# Side-chain swaps in a nanobody against a cod integrase-domain protein

The target is the murine leukemia virus integrase C-terminal domain-containing protein from Gadus morhua.

Target sequence: AESPEPSRRNPTHGFQPGDMIMLKSLNPNVLLPRWQGPIQVLLTTRTAVKLQGKPEWIHASRCRPAPPEEESTNASDGPPLP

Starting nanobody, numbered sequentially along the chain: QVQLVEYGGGSVQAGGYLRLSCVASGSSIIDYVLGWYRQAPGKERELVASINPSGTTFYADSVKGRFTISRDNAKNTVYLQMNSLKPEDTAVYYCAAFDDDDPSIEYWGQGTQVTVSS

The two are predicted to dock like this:
């Protein structure tokens, strides 16, 4: 048989393996929103990422790009703002 | 349902090479993120290389430049070319496939032993 066609479904996100991201905490104690990172992306699927040090797949909606190293305001625990 | 079987493991001298194959059956792998993992005795299983449905690859720093992952969707097969092998590459190598839409759907092969002697 001939080669199967590749998937035509577009990813829901633009993260790539090797990218550094910030991960939104899902702490049930909702004191303040928290972000963890930077964390390296190891694998991606159309909807999710696998992160260094995390055993589960993480939905891309919980991820944001990590801030640049030379950012003047990057001392906080928060994610980078657009 | 996907079944994965690894081939190509064995013993080789340091500086040598091996090519691993992982043949899938049951369903096409075209929409799966594919990976090679390894586990040495007493250590945690670690990602070695991966390739997604669009052909984008990732390599662990310890193997970058020496190992190459590739896929042949027509043969339902993923490969790992391992060059310049070192004793620290000694491990059981596992093939894995993750569904691109729901990666909690995952399949693993039985593993193949790679032994690199100095």
């Amino acid at each position: 048989a001939e080669s199967p066609e590749p998937s035509r479904r577009n990813p829901t996100h633009g993260f790539q393996p090797g990218d550094m991201i910030m991960l939104k905490s899902l702490n049930p104690n909702v004191l303040l929103p928290r972000w963890q990172g930077p964390i390296q992306v190891l694998l991606t699927t159309r909807t999710a990422v696998k992160l260094q040090g995390k055993p589960e797949w993480i939905h891309a909606s919980r991820c944001r790009p990590a801030p640049p190293e030379e950012e003047s305001t990057n001392a906080s625990d928060g994610p980078p703002l657009p | 349902q996907v079944q994965l079987v690894e081939y190509g493991g064995g013993s080789v001298q340091a500086g040598g090479y091996l090519r691993l194959s992982c043949v899938a059956s049951g369903s096409s792998i075209i929409d799966y993120v594919l990976g090679w993992y390894r586990q040495a005795p007493g250590k945690e299983r670690e990602l070695v290389a991966s390739i997604n449905p669009s052909g984008t690859t990732f390599y662990a720093d310890s193997v970058k430049g020496r190992f190459t992952i590739s896929r042949d969707n027509a043969k339902n097969t993923v490969y790992l070319q391992m060059n310049s092998l070192k004793p620290e590459d000694t491990a059981v190598y596992y093939c894995a496939a993750f569904d691109d839409d729901d990666p909690s759907i995952e399949y693993w092969g039985q593993g193949t032993q790679v032994t690199v002697s100095s």

Every structure and effect described here comes from computer predictions assessed at the interface, not from measurement.

## 1. What does Thr56Met/Phe58Tyr/Asp101Phe/Pro103Leu do?

Result: The variant ranks lower than the starting design, which remains the current lead.

In the nanobody's CDR2, Thr56 grazes target Pro17 and Phe58 rests on Pro17, Gly18 and Leu42. In CDR3, Asp101 forms salt bridges with target Arg9 and Arg46, while Pro103 lies against Thr45 and Trp57. The variant cannot be placed reliably. Losing the charge pairing is one plausible cause among several.

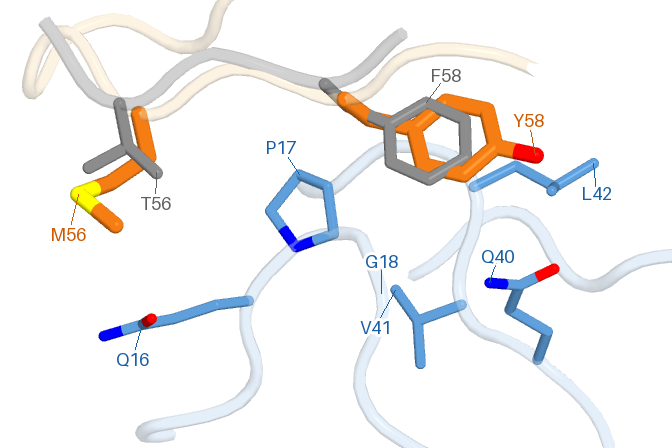
Phe58Tyr and Thr56Met near target Gln16, Pro17 and Leu42, with old side chains gray, new ones orange and target residues blue. These views use one predicted model apiece and draw its polar contacts as dashes; only those that persist from model to model count as bonds in the text.

## 2. How does Ile30Val/Ser50Tyr/Asp100Arg/Asp101Glu fare?

Result: Predicted binding is weaker, and the swaps are dropped.

Ile30 in CDR1 lies along target Pro4, Glu5 and Pro6, Ser50 in CDR2 touches Leu43, and Asp100 in CDR3 hydrogen-bonds around Thr45 and Arg46. No dependable arrangement emerges for the variant. Arg100 would bring positive charge to an arginine-rich patch, though any of the swaps could contribute.

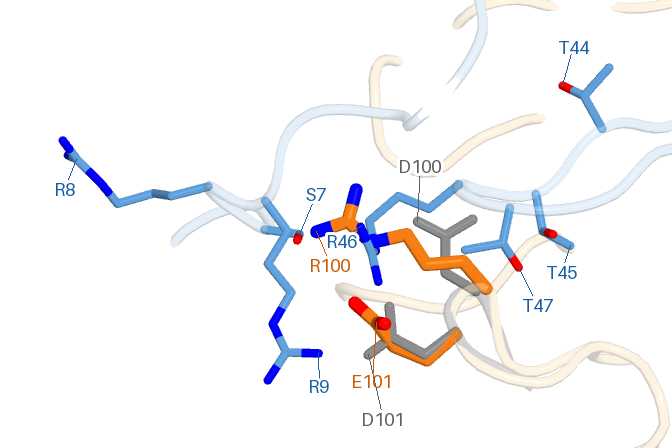
Asp100Arg and Asp101Glu, overlaid on the earlier pose, near target Arg9, Thr45 and Arg46.

## 3. What happens with Asp100Ala alone?

Result: This swap is expected to hurt, so Asp100 stays.

The aspartate uses its own backbone to bond with target Thr45 and Arg46, and its side chain to reach the backbone of Arg46. Alanine cannot make that side-chain bond, and the model becomes unsure where the nanobody sits. The carboxylate probably helps anchor CDR3.

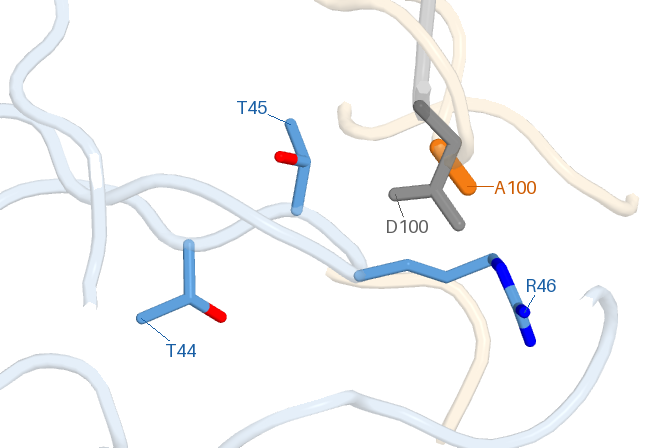
Asp100Ala beside target Thr44, Thr45 and Arg46.

## 4. What about Val33Tyr/Asp100Leu?

Result: The pair makes a poorer predicted binder and is set aside.

Val33 in CDR1 nestles against target Thr45, where tyrosine would need much more room. Leucine is close to aspartate in size but has no side-chain hydrogen bonding to offer. Either could matter, and the modelled complex is too uncertain to distinguish them.

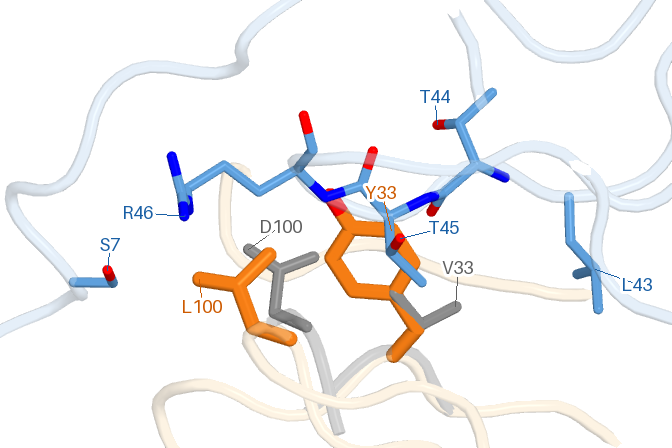
Asp100Leu and Val33Tyr, superimposed on the earlier pose, near target Leu43, Thr45 and Arg46.

## 5. What is the effect of Ile30Ser?

Result: Predicted binding is essentially unchanged, and the current lead keeps Ile30.

The small, polar serine gives up isoleucine's packing on target Pro4, Glu5 and Pro6, and binder Asp31 loses a hydrogen bond to target Ser7. Since this costs so little, that edge of the interface appears to bear little load.

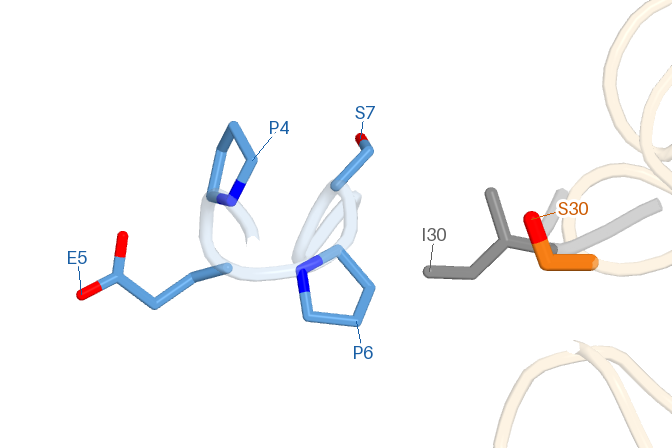
Ile30Ser alongside target Pro4, Glu5, Pro6 and Ser7.

## 6. Where does Ile30Thr/Asn52Phe/Phe58Met/Asp99Phe land?

Result: It ranks below the current lead and goes no further.

Asn52 in CDR2 only brushes target Thr44, as Asp99 in CDR3 does Thr45. Both become large hydrophobic rings, while position 58 loses its ring over target Leu42. Crowding or lost packing could be responsible, but there is no trustworthy structure to check.

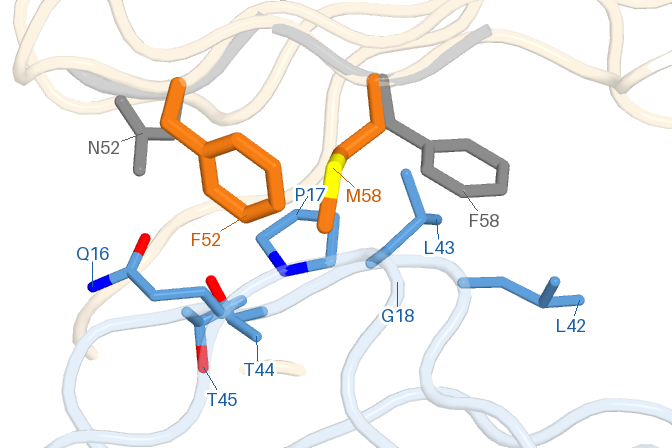
Phe58Met and Asn52Phe, laid over the earlier pose, near target Pro17, Leu42 and Thr44.

## 7. What comes of Ile30Gly/Phe98Leu?

Result: Together they are predicted to diminish binding, and neither is kept.

Phe98 in CDR3 presses against target Leu43 and Trp57, a surface suited to a flat aromatic ring. The variant's placement is uncertain. Step 5 makes position 30 the less likely cause, although glycine could loosen CDR1 in a way serine does not.

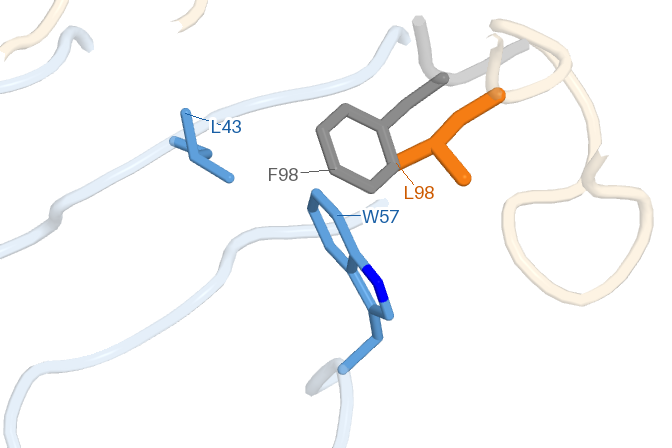
Phe98Leu next to target Leu43 and Trp57.

## 8. How does Ser50Asp/Asp101Asn compare?

Result: The variant ranks lower, leaving the starting design in place.

Asp50 would put a charge beside the target's hydrophobic Leu43, while Asn101 removes the charge that pairs with its Arg9 and Arg46. Both look chemically unfavorable, and the prediction does not settle on a convincing complex.

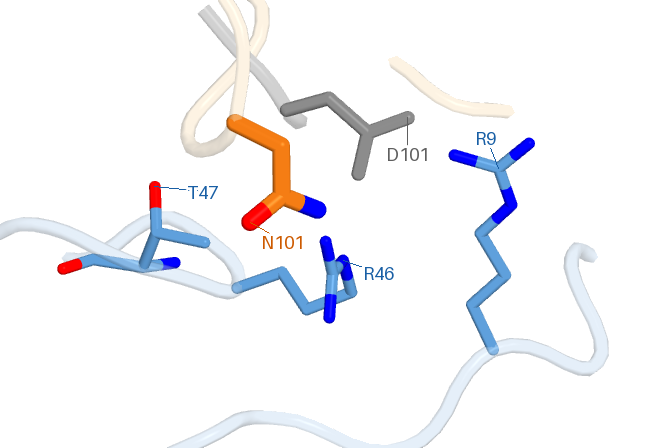
Asp101Asn, overlaid on the earlier pose, near target Arg9, Arg46 and Thr47.

## 9. What does Phe98Trp change?

Result: The swap is predicted to boost binding, and this variant becomes the current lead.

Tryptophan meets the same target residues as phenylalanine, Leu43 and Trp57, so the gain may come from its broader ring covering them more fully. Binder Asp31 loses a hydrogen bond to target Ser7 and, in this model, forms salt bridges with Arg8 and Arg9.

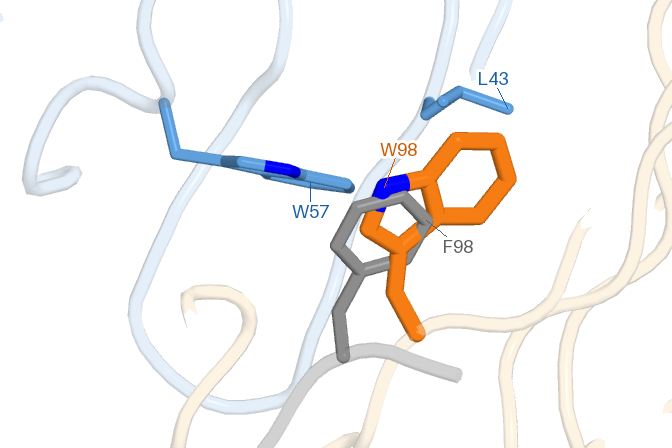
Phe98Trp against target Leu43 and Trp57.

## 10. What happens with Ser50Tyr/Thr57Gln/Phe58Ile/Trp98Met?

Result: This is a poorer predicted binder, so the Trp98 design stays.

The nanobody shifts on the target. Tyr50 bonds to the backbone of target Thr44, where serine bonded to that of Leu42, and Gln57 in CDR2 finds no lasting partner. Ile58 and framework Leu47 both let go of target Leu42, and Met98 merely skims Trp57. New contacts from binder Asp101 to target Thr47 and Pro103 to Ala48 apparently cannot offset the thinner hydrophobic packing.

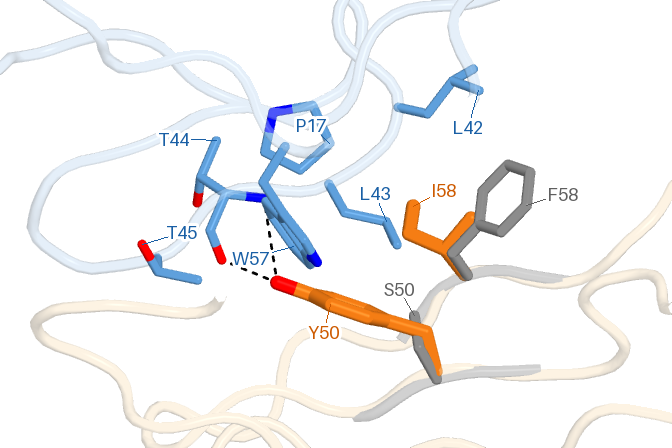
Phe58Ile and Ser50Tyr, with the old binder laid onto the new pose, near target Pro17, Leu42, Leu43 and Thr44.

## 11. What about Asp31Pro/Pro53Leu/Thr57Pro/Asp99Tyr?

Result: Predicted binding is far weaker, and the set is discarded.

Asp31's salt bridges to target Arg8 and Arg9 are no longer possible, while the other three positions had little or no contact. Proline restricts the backbone, so adding two and removing one may reshape CDR1 and CDR2. With no reliable model, this remains a guess.

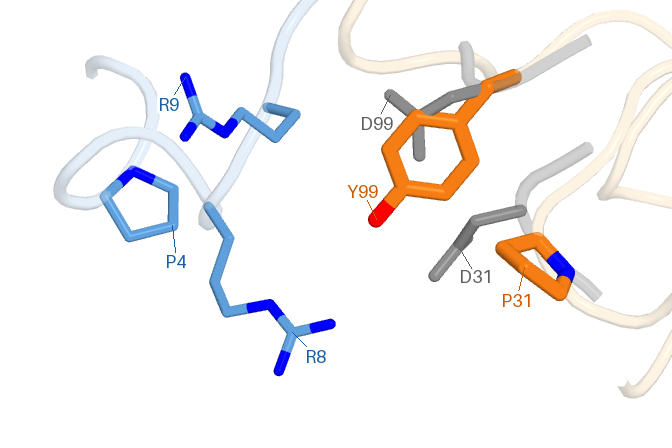
Asp31Pro and Asp99Tyr, shown with target Pro4, Arg8 and Arg9.

## 12. How does Asp31Gly/Ser50Gly fare?

Result: It ranks far higher and takes over as the current lead.

Gly31 abandons the salt bridges to target Arg8 and Arg9. Gly50 loses the bond to the backbone of target Leu42 and hardly reaches Leu43, and binder Phe58 leaves target Gly18 and Gln40. In exchange, binder Trp98 gains packing on target Lys50, and Asp100 pairs with Arg8. Removing side chains may let the nanobody settle more comfortably, but neither glycine can be credited alone.

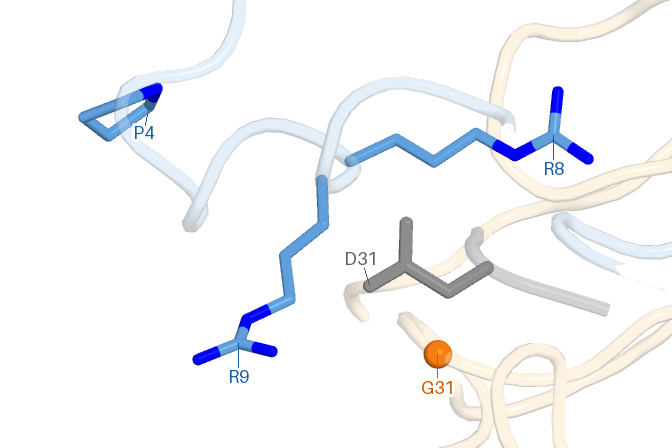
Asp31Gly near target Pro4, Arg8 and Arg9.

## 13. What is the effect of Val33Gln/Asp100Glu?

Result: These swaps are expected to hurt badly, and both are dropped.

Glutamate keeps the charge that pairs with target Arg8, but its extra carbon may misplace the bond to Arg46's backbone. Glutamine puts a longer, polar chain where valine meets target Thr45. The variant has no well-defined docking position, so the two effects cannot be separated.

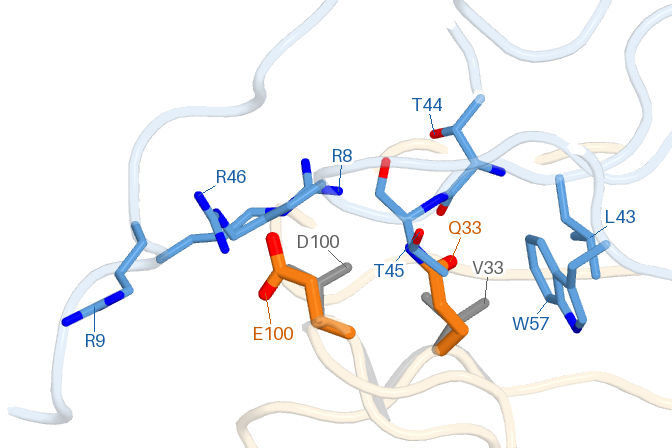
Asp100Glu and Val33Gln, superimposed on the earlier pose, near target Arg8, Thr45 and Arg46.

## 14. What does Phe58Ile do alone?

Result: The variant ranks far lower, so Phe58 stays.

Phenylalanine spans target Pro17 and Leu42, whereas isoleucine reaches only Pro17. Binder Thr56 also loses its packing on Pro17, and Trp98 comes away from target Lys50. Being hydrophobic is apparently not enough here: the ring's reach and shape seem to steady the wider interface.

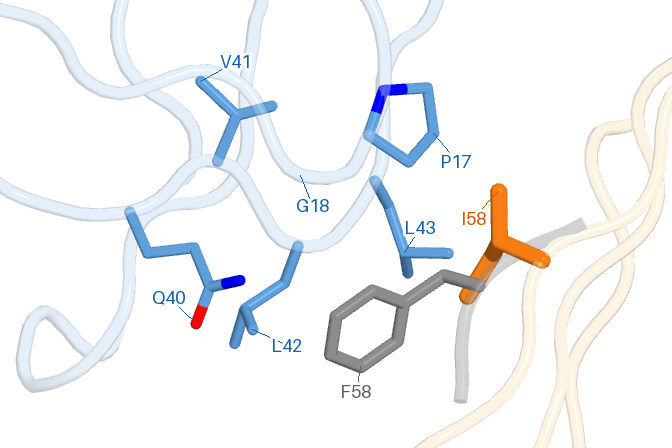
Phe58Ile beside target Pro17, Leu42 and Leu43.

## 15. What happens with Thr57Leu?

Result: It ranks about level with the current lead, which retains Thr57.

Threonine and leucine both make only glancing contact with target Pro17. A more hydrophobic side chain presumably gains little when there is almost no target surface for it to cover.

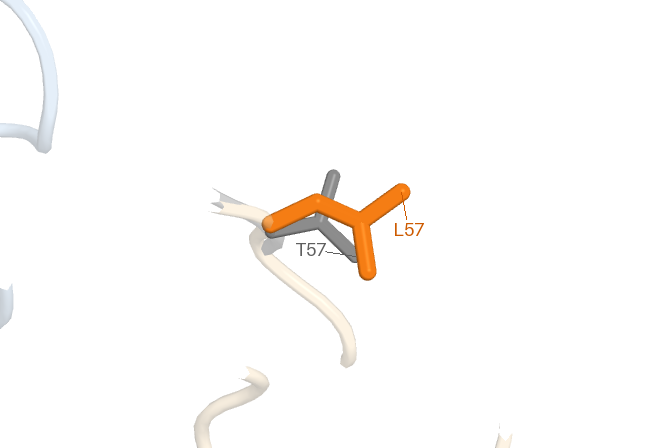
Thr57Leu, with no target residue near enough to be drawn.

## 16. Where does Gly50Leu/Pro53Ala/Asp99Gly/Asp100Phe land?

Result: It is a much poorer predicted binder and is not carried forward.

Positions 53 and 99 had only faint contact with target Arg8 and Thr45, respectively. Leu50 adds bulk beside target Leu43, and Phe100 removes the carboxylate serving Arg8 and Arg46. Those two are the likelier causes, although the complex is too poorly resolved to tell.

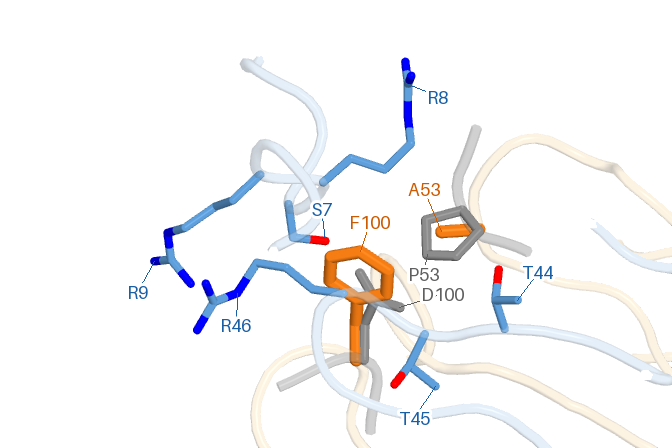
Asp100Phe and Pro53Ala near target Arg8, Thr45 and Arg46.

## 17. What comes of Val33Thr/Asp99Thr?

Result: The pair is predicted to diminish binding, so the current lead stands.

Thr33 trades valine's packing on target Thr45 for contact with Leu43 and a bond to Thr44's backbone, while position 99 stays marginal. Binder Asn52 gains hydrogen bonds to target Gln16 and Thr44, as does Thr56 to Gln16. However, Phe58 slips off target Pro17 and Trp98 off Lys50. The added polar bonds seem not to repay the lost packing.

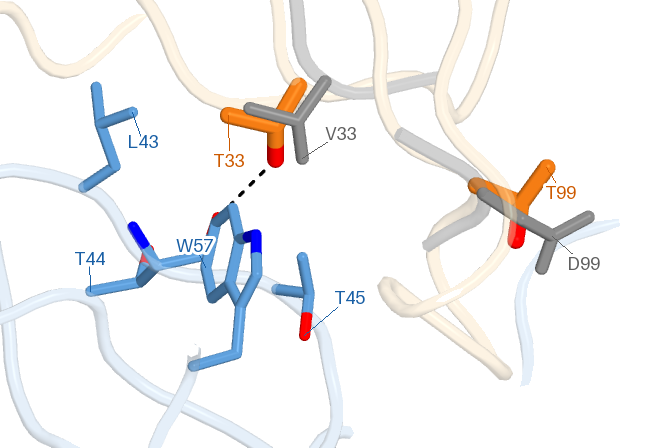
Val33Thr and Asp99Thr near target Leu43, Thr44 and Thr45.

## 18. How does Thr56Ile/Phe58Tyr/Asp100Val/Asp101Asn compare?

Result: Predicted binding is weaker, and none of these swaps is kept.

Ile56 still touches target Pro17, but Tyr58 holds only Leu42, and binder Val33 moves from target Thr45 to Leu43. Val100 preserves the backbone-to-backbone bond with target Arg46 while losing the side-chain bond and the Arg8 salt bridge. Asn101 reduces its salt bridge with Arg46 to a hydrogen bond. Neutralizing both aspartates probably contributes to the drop.

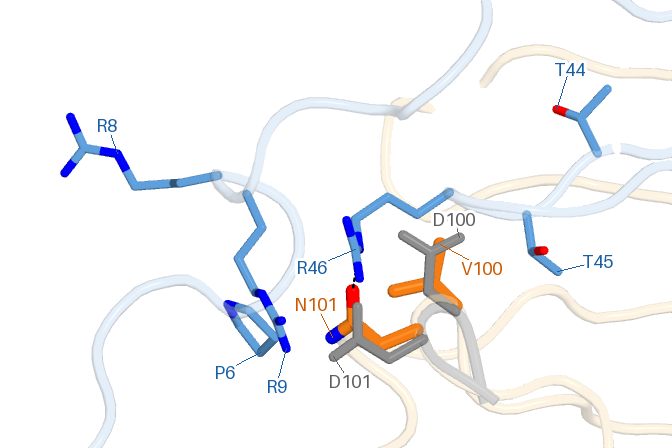
Asp100Val and Asp101Asn near target Arg8, Arg9 and Arg46.

## 19. What does Gly31Asn/Pro53Ile/Thr56Asn/Trp98Phe do?

Result: The combination ranks higher and becomes the current lead.

The nanobody repositions. Asn31 lies against target Ser7 and bonds to its backbone, Ile53 grazes Ser7, and Asn56 maintains contact with Pro17. Phe98 keeps target Leu43 and Trp57 but not Lys50, and Asp100 loses its salt bridge to Arg8. Binder Val33 adds target Leu43, and Asn52 bonds to Gln16 and Thr44. Those bonds also appeared in step 17, so they cannot explain the gain alone. Nor does this show that phenylalanine beats tryptophan, since four swaps arrive together.

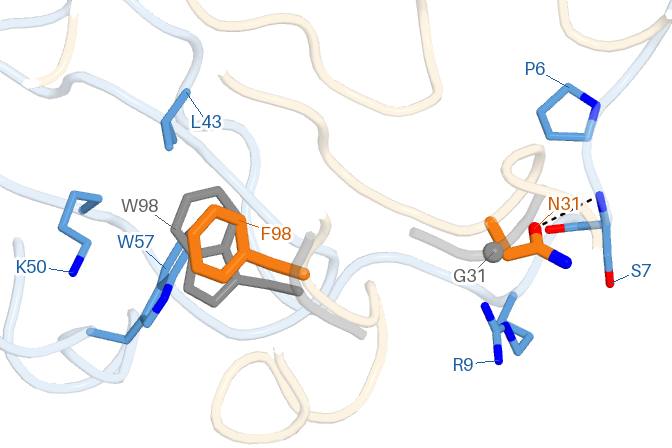
Trp98Phe and Gly31Asn near target Ser7, Leu43, Lys50 and Trp57.

## The best design

The step 19 design is the best overall. It ranks far above the start, with a confidently predicted interface, and its net changes are Asp31Asn/Ser50Gly/Pro53Ile/Thr56Asn.

Final sequence: QVQLVEYGGGSVQAGGYLRLSCVASGSSIINYVLGWYRQAPGKERELVAGINISGNTFYADSVKGRFTISRDNAKNTVYLQMNSLKPEDTAVYYCAAFDDDDPSIEYWGQGTQVTVSS

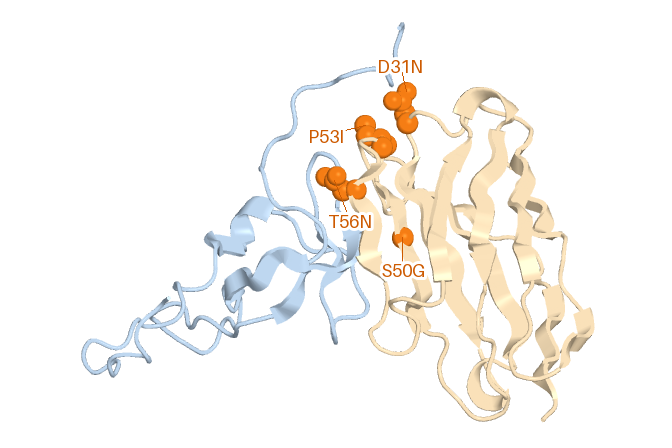
The whole final complex, with the target pale blue, the binder pale orange and side chains that differ from the start as orange spheres.

## What this target wants from a binder

The predictions favor hydrophobic cover over the target's Leu42, Leu43, Thr45 and Trp57. Binder position 58 does best with phenylalanine, and position 98 with an aromatic ring: tryptophan wins the direct comparison, though the best design uses phenylalanine. Val33, Leu47 and Pro103 complete this surface.

Around the target's Arg9 and Arg46, they favor aspartates at binder positions 100 and 101. Every variant replacing either ranks lower, even with glutamate, although only Asp100 is tested alone.

Glycine is favored at position 50, and neutral glycine or asparagine at 31, with the caveat that these arrive alongside other swaps. Asn31 and Asn52 supply hydrogen bonds in the best design, while positions 30 and 57 each tolerate a lone substitution.

The predictions argue against bulk or charge at 50, larger or polar residues at 33, losing the ring at 58, and trading aromatic packing for extra hydrogen bonds.